Designing a minibinder against a VOC domain-containing protein

The target was a VOC domain-containing protein, with this sequence: MKNVTVSWFEIPVQNMERAIAFYETVFDCKLHRQQMGEIDMAWFPWDEAGKGAGGSLVKNDEFYLPSADGVQIYFSSENVDTEIAKVGKAGGKVLSPKKEIAPDIGFMALFMDTEGNRISLHSNQ

The starting minibinder had this sequence: QYSEEEIEREFRRIAERHDVDLEIEFINDEEFRAVFRFKDGSGKLEVKSEKKYARRVFYAADSILNPRNQ

Everything said here about structures and binding was predicted by computation, not measured.

The first design combined the binder swaps R55K and R56G, and computed binding was about the same as at the start. In the binder's second helix, R56 had lain against target W8, W43 and W46, with a hydrogen bond to the W46 backbone and a salt bridge to target E48. Glycine only grazed those tryptophans, while K55 kept target W46 but let go of E48. Target W43 also traded contact with binder Y53 for binder A60. The arginines appeared dispensable despite their contacts, and the starting design remained the current lead.

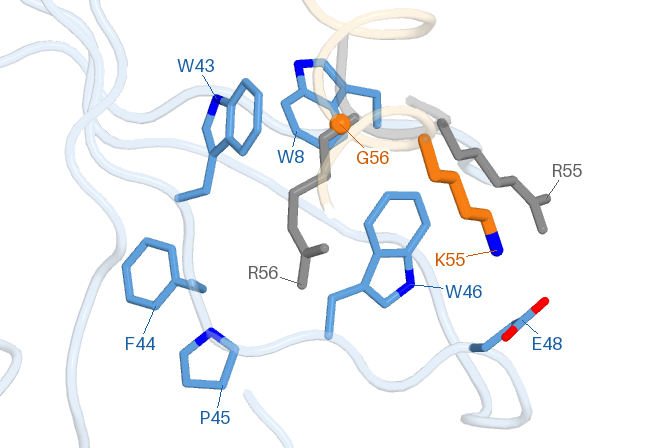
R55K and R56G, with old side chains in gray, new ones in orange, and target residues including W8, W43, W46 and E48 in blue. Each close-up shows one of several predicted models, with close polar atoms joined by dashes; the text goes by what most predictions agree on, which may be fewer bonds.

The next design carried R56N alone, and predicted affinity rose. Asparagine gave up the arginine's salt bridge and hydrogen bond but still rested on target W43. Binder A60 gained contact with W43, binder Q1 made a backbone hydrogen bond to target E48, and binder R55 stopped leaning on E48. A compact side chain may have let the helix settle while keeping a contact that glycine could not supply. This design became the current lead.

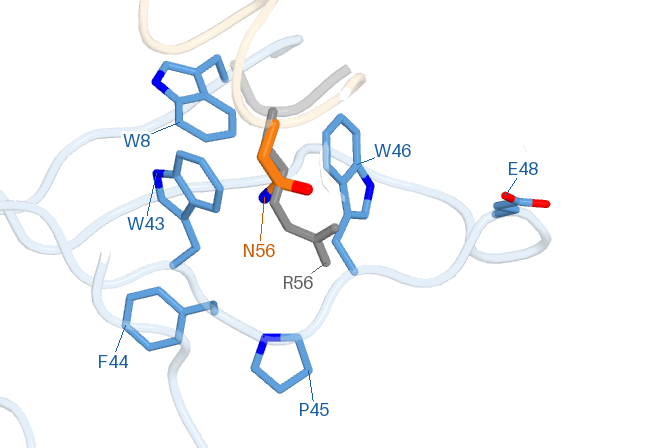
R56N beside target W8, W43, W46 and E48.

E46A, in the binder's third strand, left computed binding essentially unchanged. Both residues made the same backbone-to-backbone hydrogen bond with target G37, an interaction that does not need the glutamate side chain. The swap was not kept.

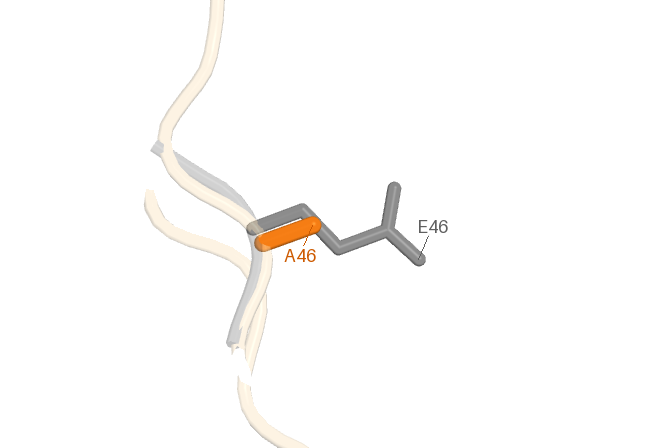
E46A, with no target residue near enough to draw.

For R68T, in the binder's C-terminal loop, the predicted effect was neutral. Arginine had touched target F63 and Y64 and hydrogen-bonded to Y64, whereas threonine only brushed F63. Those contacts near the chain end apparently added little, and the current lead stood.

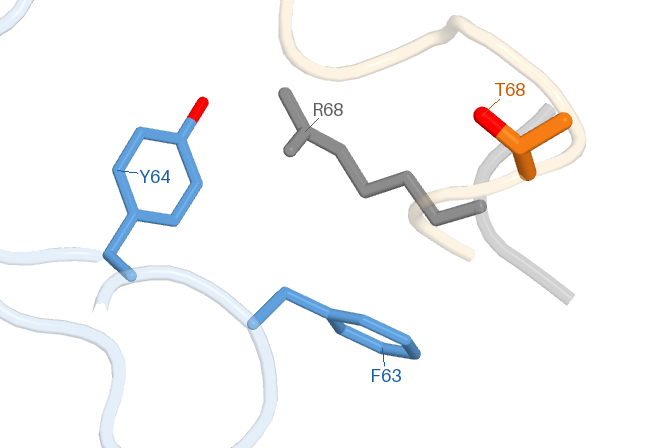
R68T beside target F63 and Y64.

Y59M and A60D were made together in the second helix, and predicted affinity fell sharply. Methionine preserved the tyrosine's contacts with target S7, W8 and W46. A60 had nestled among target M36, M41 and W43. Aspartate found hydrogen bonds to target W8, W43 and S56, but brought a negative charge close to target E10. Burying a carboxylate beside methionines and a like charge probably cost more than those bonds repaid, although neither swap was tested alone. Both were discarded.

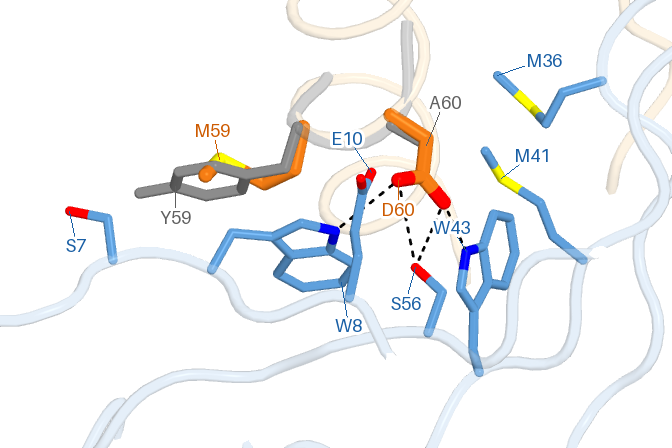
Y59M and A60D among target S7, W8, E10, M36, M41, W43 and S56.

With L45A and E46Q in the third strand, computed binding went down. L45 had covered target M36, while alanine merely skimmed target G37, and binder I64 lost its contact with target M41. Q46 retained the backbone bond to G37. Since position 46 had already tolerated alanine, losing the hydrophobic leucine was the likelier cause. Neither swap was carried forward.

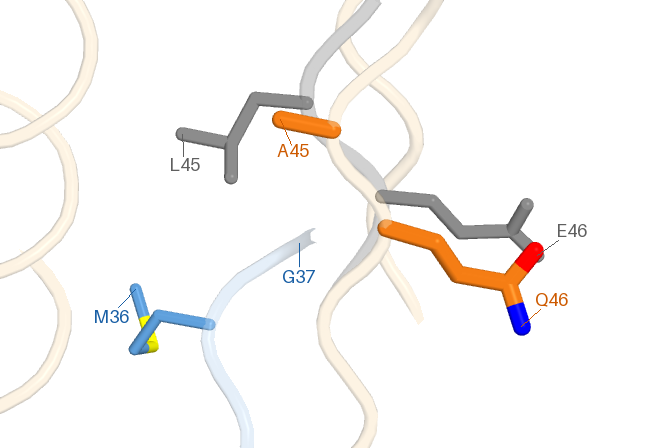
L45A and E46Q beside target M36 and G37.

P67L, at the end of the second helix, was computed to be favorable. Proline had made no lasting contact, but leucine reached target F63 and Y64. Aromatic rings make good partners for an aliphatic side chain, and this extension of the hydrophobic interface plausibly outweighed the loss of the backbone bond from binder Q1 to target E48. The current lead now carried R56N and P67L.

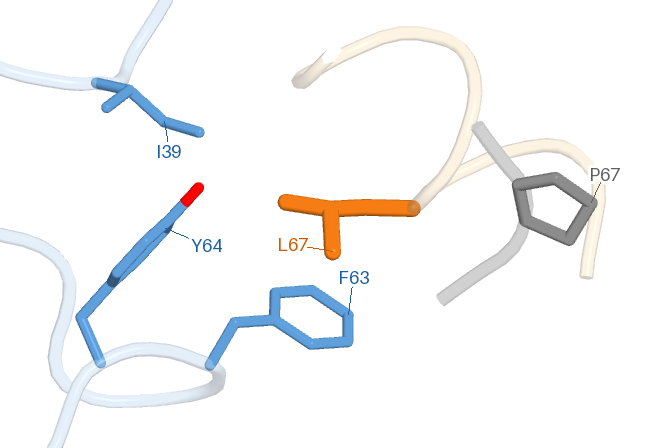
P67L beside target I39, F63 and Y64.

A design with V47W and S49N in the third strand was expected to be a much weaker binder. Tryptophan still touched target M36, and asparagine kept a hydrogen bond to target Q34 while adding one to H32. However, the backbone bonds from binder E46 to target G37 and from binder K48 to target Q34 disappeared, as did the bond from binder Y53 to target H32. The bulky tryptophan may have pried the strand away from the target, though its effect could not be separated from that of S49N. The pair was dropped.

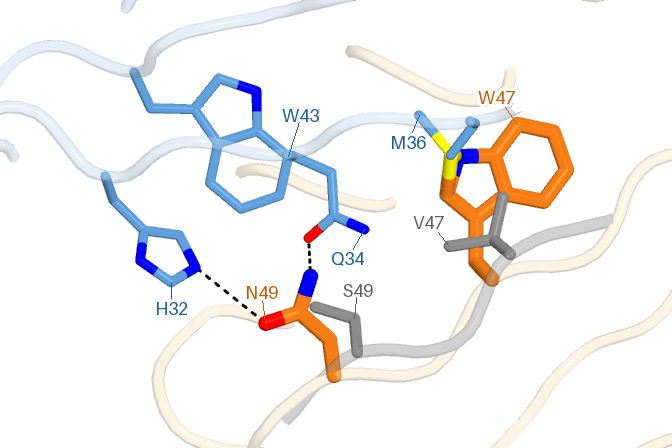
V47W and S49N beside target H32, Q34, M36 and W43.

A34V and Y59K came next, and computed binding went up. Position 34, in the binder's second strand, had no consistent target contact with either residue. Lysine at 59 stayed against target W8 and W46 and replaced the tyrosine's simple contact with target S7 by a hydrogen bond. Lysine can suit such a site because its hydrocarbon stem lies along rings while its amine donates hydrogen bonds. Valine might also have helped the binder's own fold, so the credit could not be assigned. Both swaps joined the current lead.

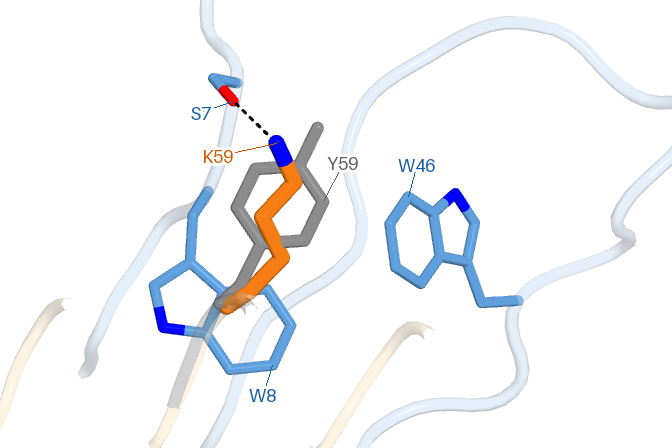
Y59K beside target S7, W8 and W46.

N66P, late in the second helix, made no appreciable difference to predicted affinity. Neither residue engaged the target steadily, and binder A60 lost its contact with target W43 at no evident cost. The current lead kept N66.

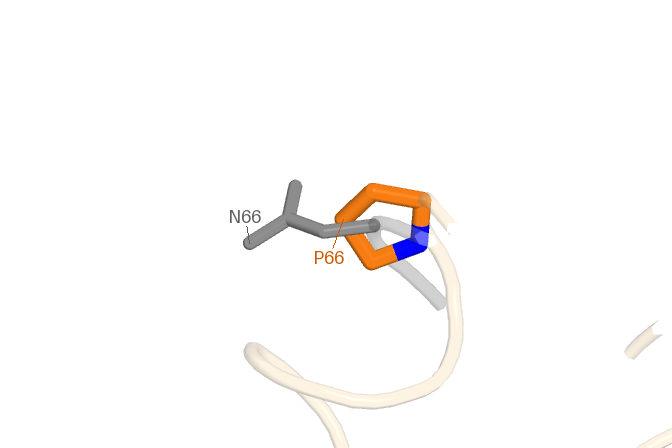
N66P, with no target residue within drawing distance.

After K48E in the binder's third strand, computed binding held level. The hydrogen bond to target Q34 came from the backbone and survived the charge reversal, which suggested that the side chain mattered little. The swap was set aside.

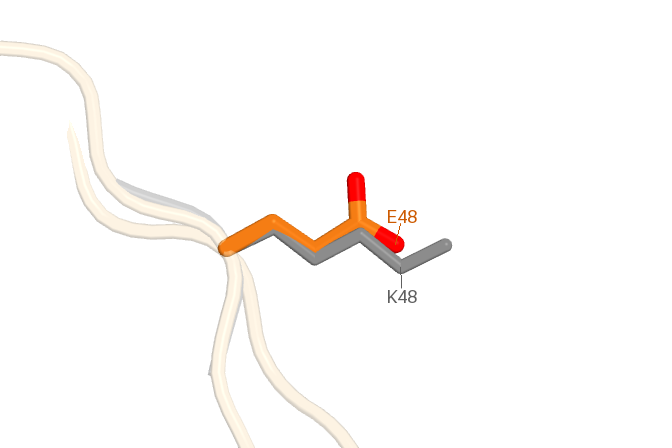
Binder swap K48E, with no target residue close enough to show.

Q1G, at the binder's N-terminus, was computed to be neutral. Glutamine had only grazed target E48 in the current lead, and glycine made a backbone hydrogen bond to it. A bond at an exposed chain end competes with water, which may explain the lack of benefit. Q1 stayed.

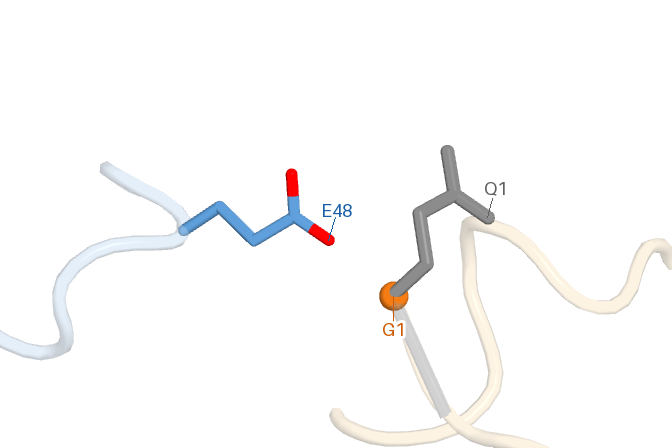
Q1G beside target E48.

For V57S in the second helix, the predicted effect was negative. Valine had pressed against target W43, whereas the smaller, polar serine scarcely reached W43 or M36. Binder Y53 lost its hydrogen bond to target H32, and binder N56 and I64 lost contact with target W46 and M36, respectively. New interactions from binder Y2 and R55 to target E48 did not compensate. Valine seemed to help seat the helix on the hydrophobic surface, and it was retained.

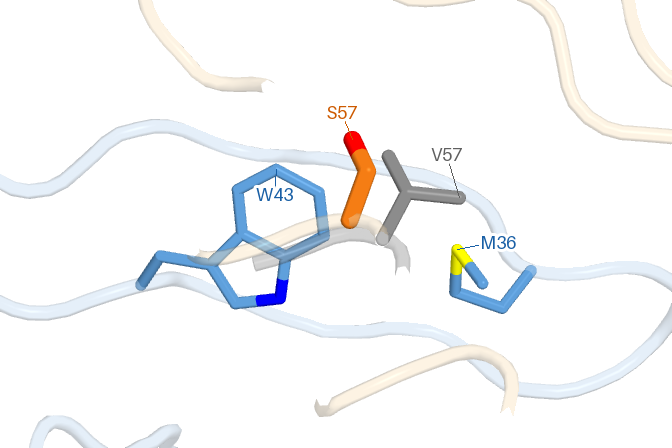
V57S beside target M36 and W43.

When Q1I was paired with R55Y, predicted affinity fell. Isoleucine made no stable contact. Tyrosine touched target W46, as arginine had, and also target E48, which binder Y2 now engaged too. Meanwhile binder N56 shifted from target W46 to W8, and binder K59 also lost W46. Disturbed packing around that tryptophan was a possible cause, though neither swap was isolated. The current lead was unchanged.

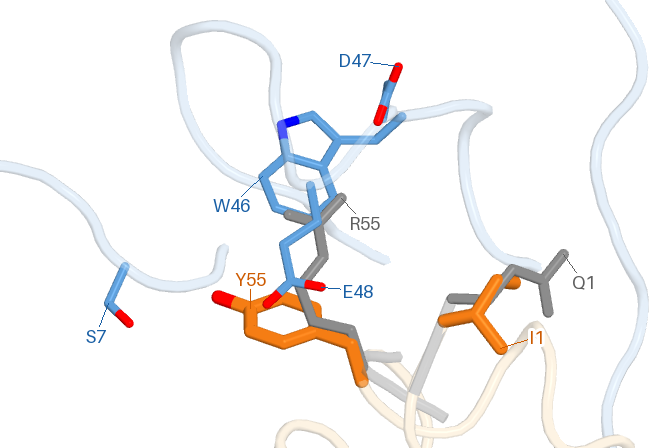
Q1I and R55Y with target S7, W46, D47 and E48.

Q1G and K48E were then combined, and computed binding stayed about where it was. Binder position 48 kept its backbone bond to target Q34, and G1, like the glutamine, hardly met target E48. Two individually neutral swaps remained neutral together and were not adopted.

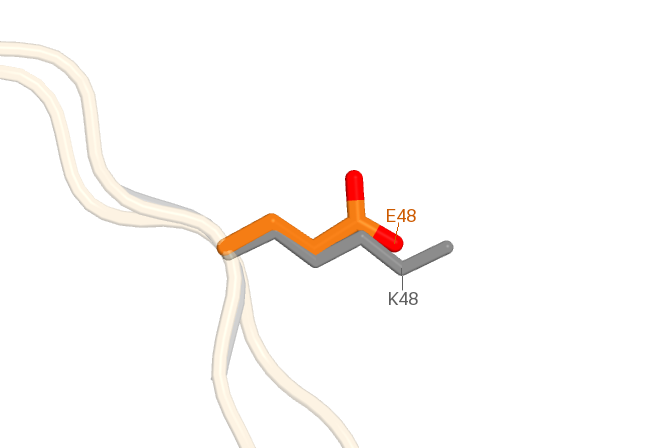
Binder swap K48E, with no target residue in drawing range.

A design with R68L was expected to bind about as well as the current lead. By this stage R68 had no persistent target contact, and leucine added one with target F63. Binder L67 already covered that ring, perhaps leaving little for a second leucine to gain. R68 was retained.

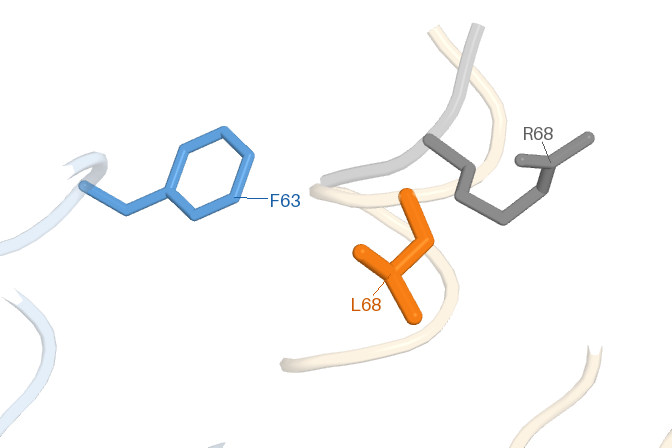
R68L beside target F63.

With V47T, predicted affinity barely moved. Threonine, close to valine in shape, preserved the contact with target M36 and added hydrogen bonds to target Q34 and the backbone of Q35. These may only have repaid the cost of taking its hydroxyl out of water. The current lead kept valine.

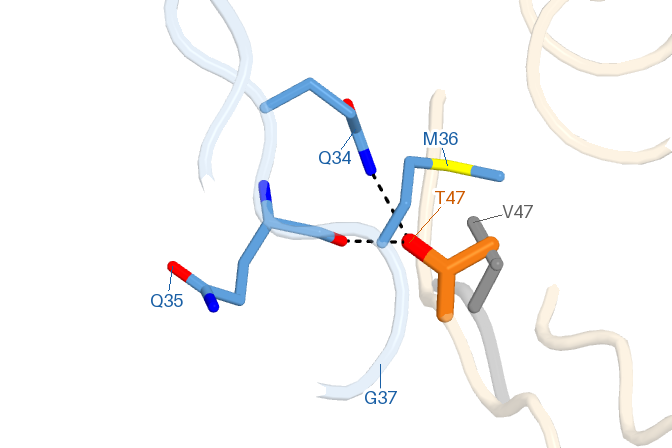
V47T beside target Q34, Q35, M36 and G37.

K59D was computed to be strongly unfavorable. Aspartate still touched target W8 but lost the lysine's hydrogen bond to target S7 and its contact with W46. Tyrosine, methionine and lysine had each reached all of these residues, so aspartate was probably too short, and its negative charge poorly suited to tryptophan faces. The swap was rejected.

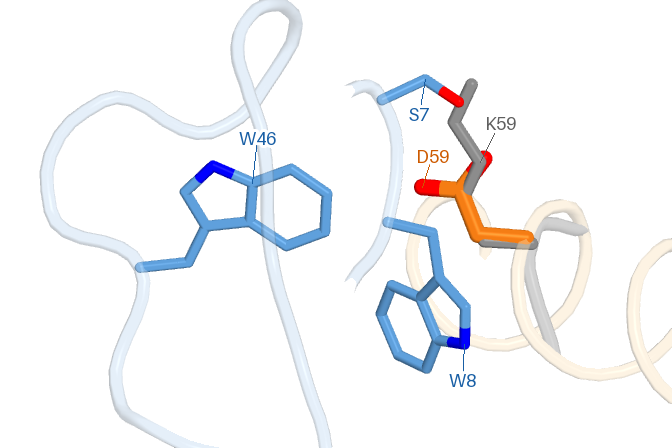
K59D beside target S7, W8 and W46.

The best design overall carried A34V, R56N, Y59K and P67L. It had a confidently modelled interface and was expected to be a much stronger binder than the start. Its sequence was: QYSEEEIEREFRRIAERHDVDLEIEFINDEEFRVVFRFKDGSGKLEVKSEKKYARNVFKAADSILNLRNQ

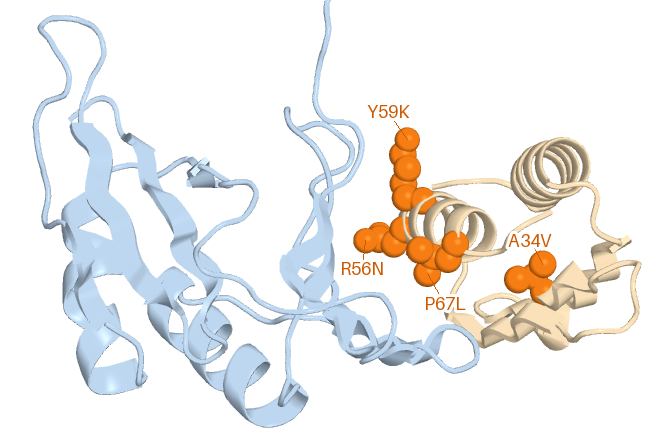
The final complex, with the target in pale blue, the binder in pale orange, and side chains that differ from the start as orange spheres.

The predictions favored a binder that laid one strand along target Q34 to G37 and a helix across the target's methionines and tryptophans. On that strand, binder positions 46 and 48 bonded through the backbone and tolerated other side chains. Target M36 appeared best served by a hydrophobic residue such as leucine at binder position 45 and a compact valine or threonine at 47. Binder S49, Y53 and S63 supplied hydrogen bonds to target Q34, H32 and E10, and binder I64 touched target M36, I39 and M41, though none of these binder positions was varied alone.

Along the binder's helix, the predictions favored asparagine over arginine at 56, valine at 57 against target W43, a long side chain such as lysine at 59 across target W8 and W46, a small nonpolar residue at 60, and leucine at 67 against target F63 and Y64. They disfavored designs with aspartate at 59 or 60, with smaller side chains at 45 or 57, or with added bulk at 47 and 49 together. Extra hydrogen bonds alone, including those to target E48, were no reliable route to higher predicted affinity.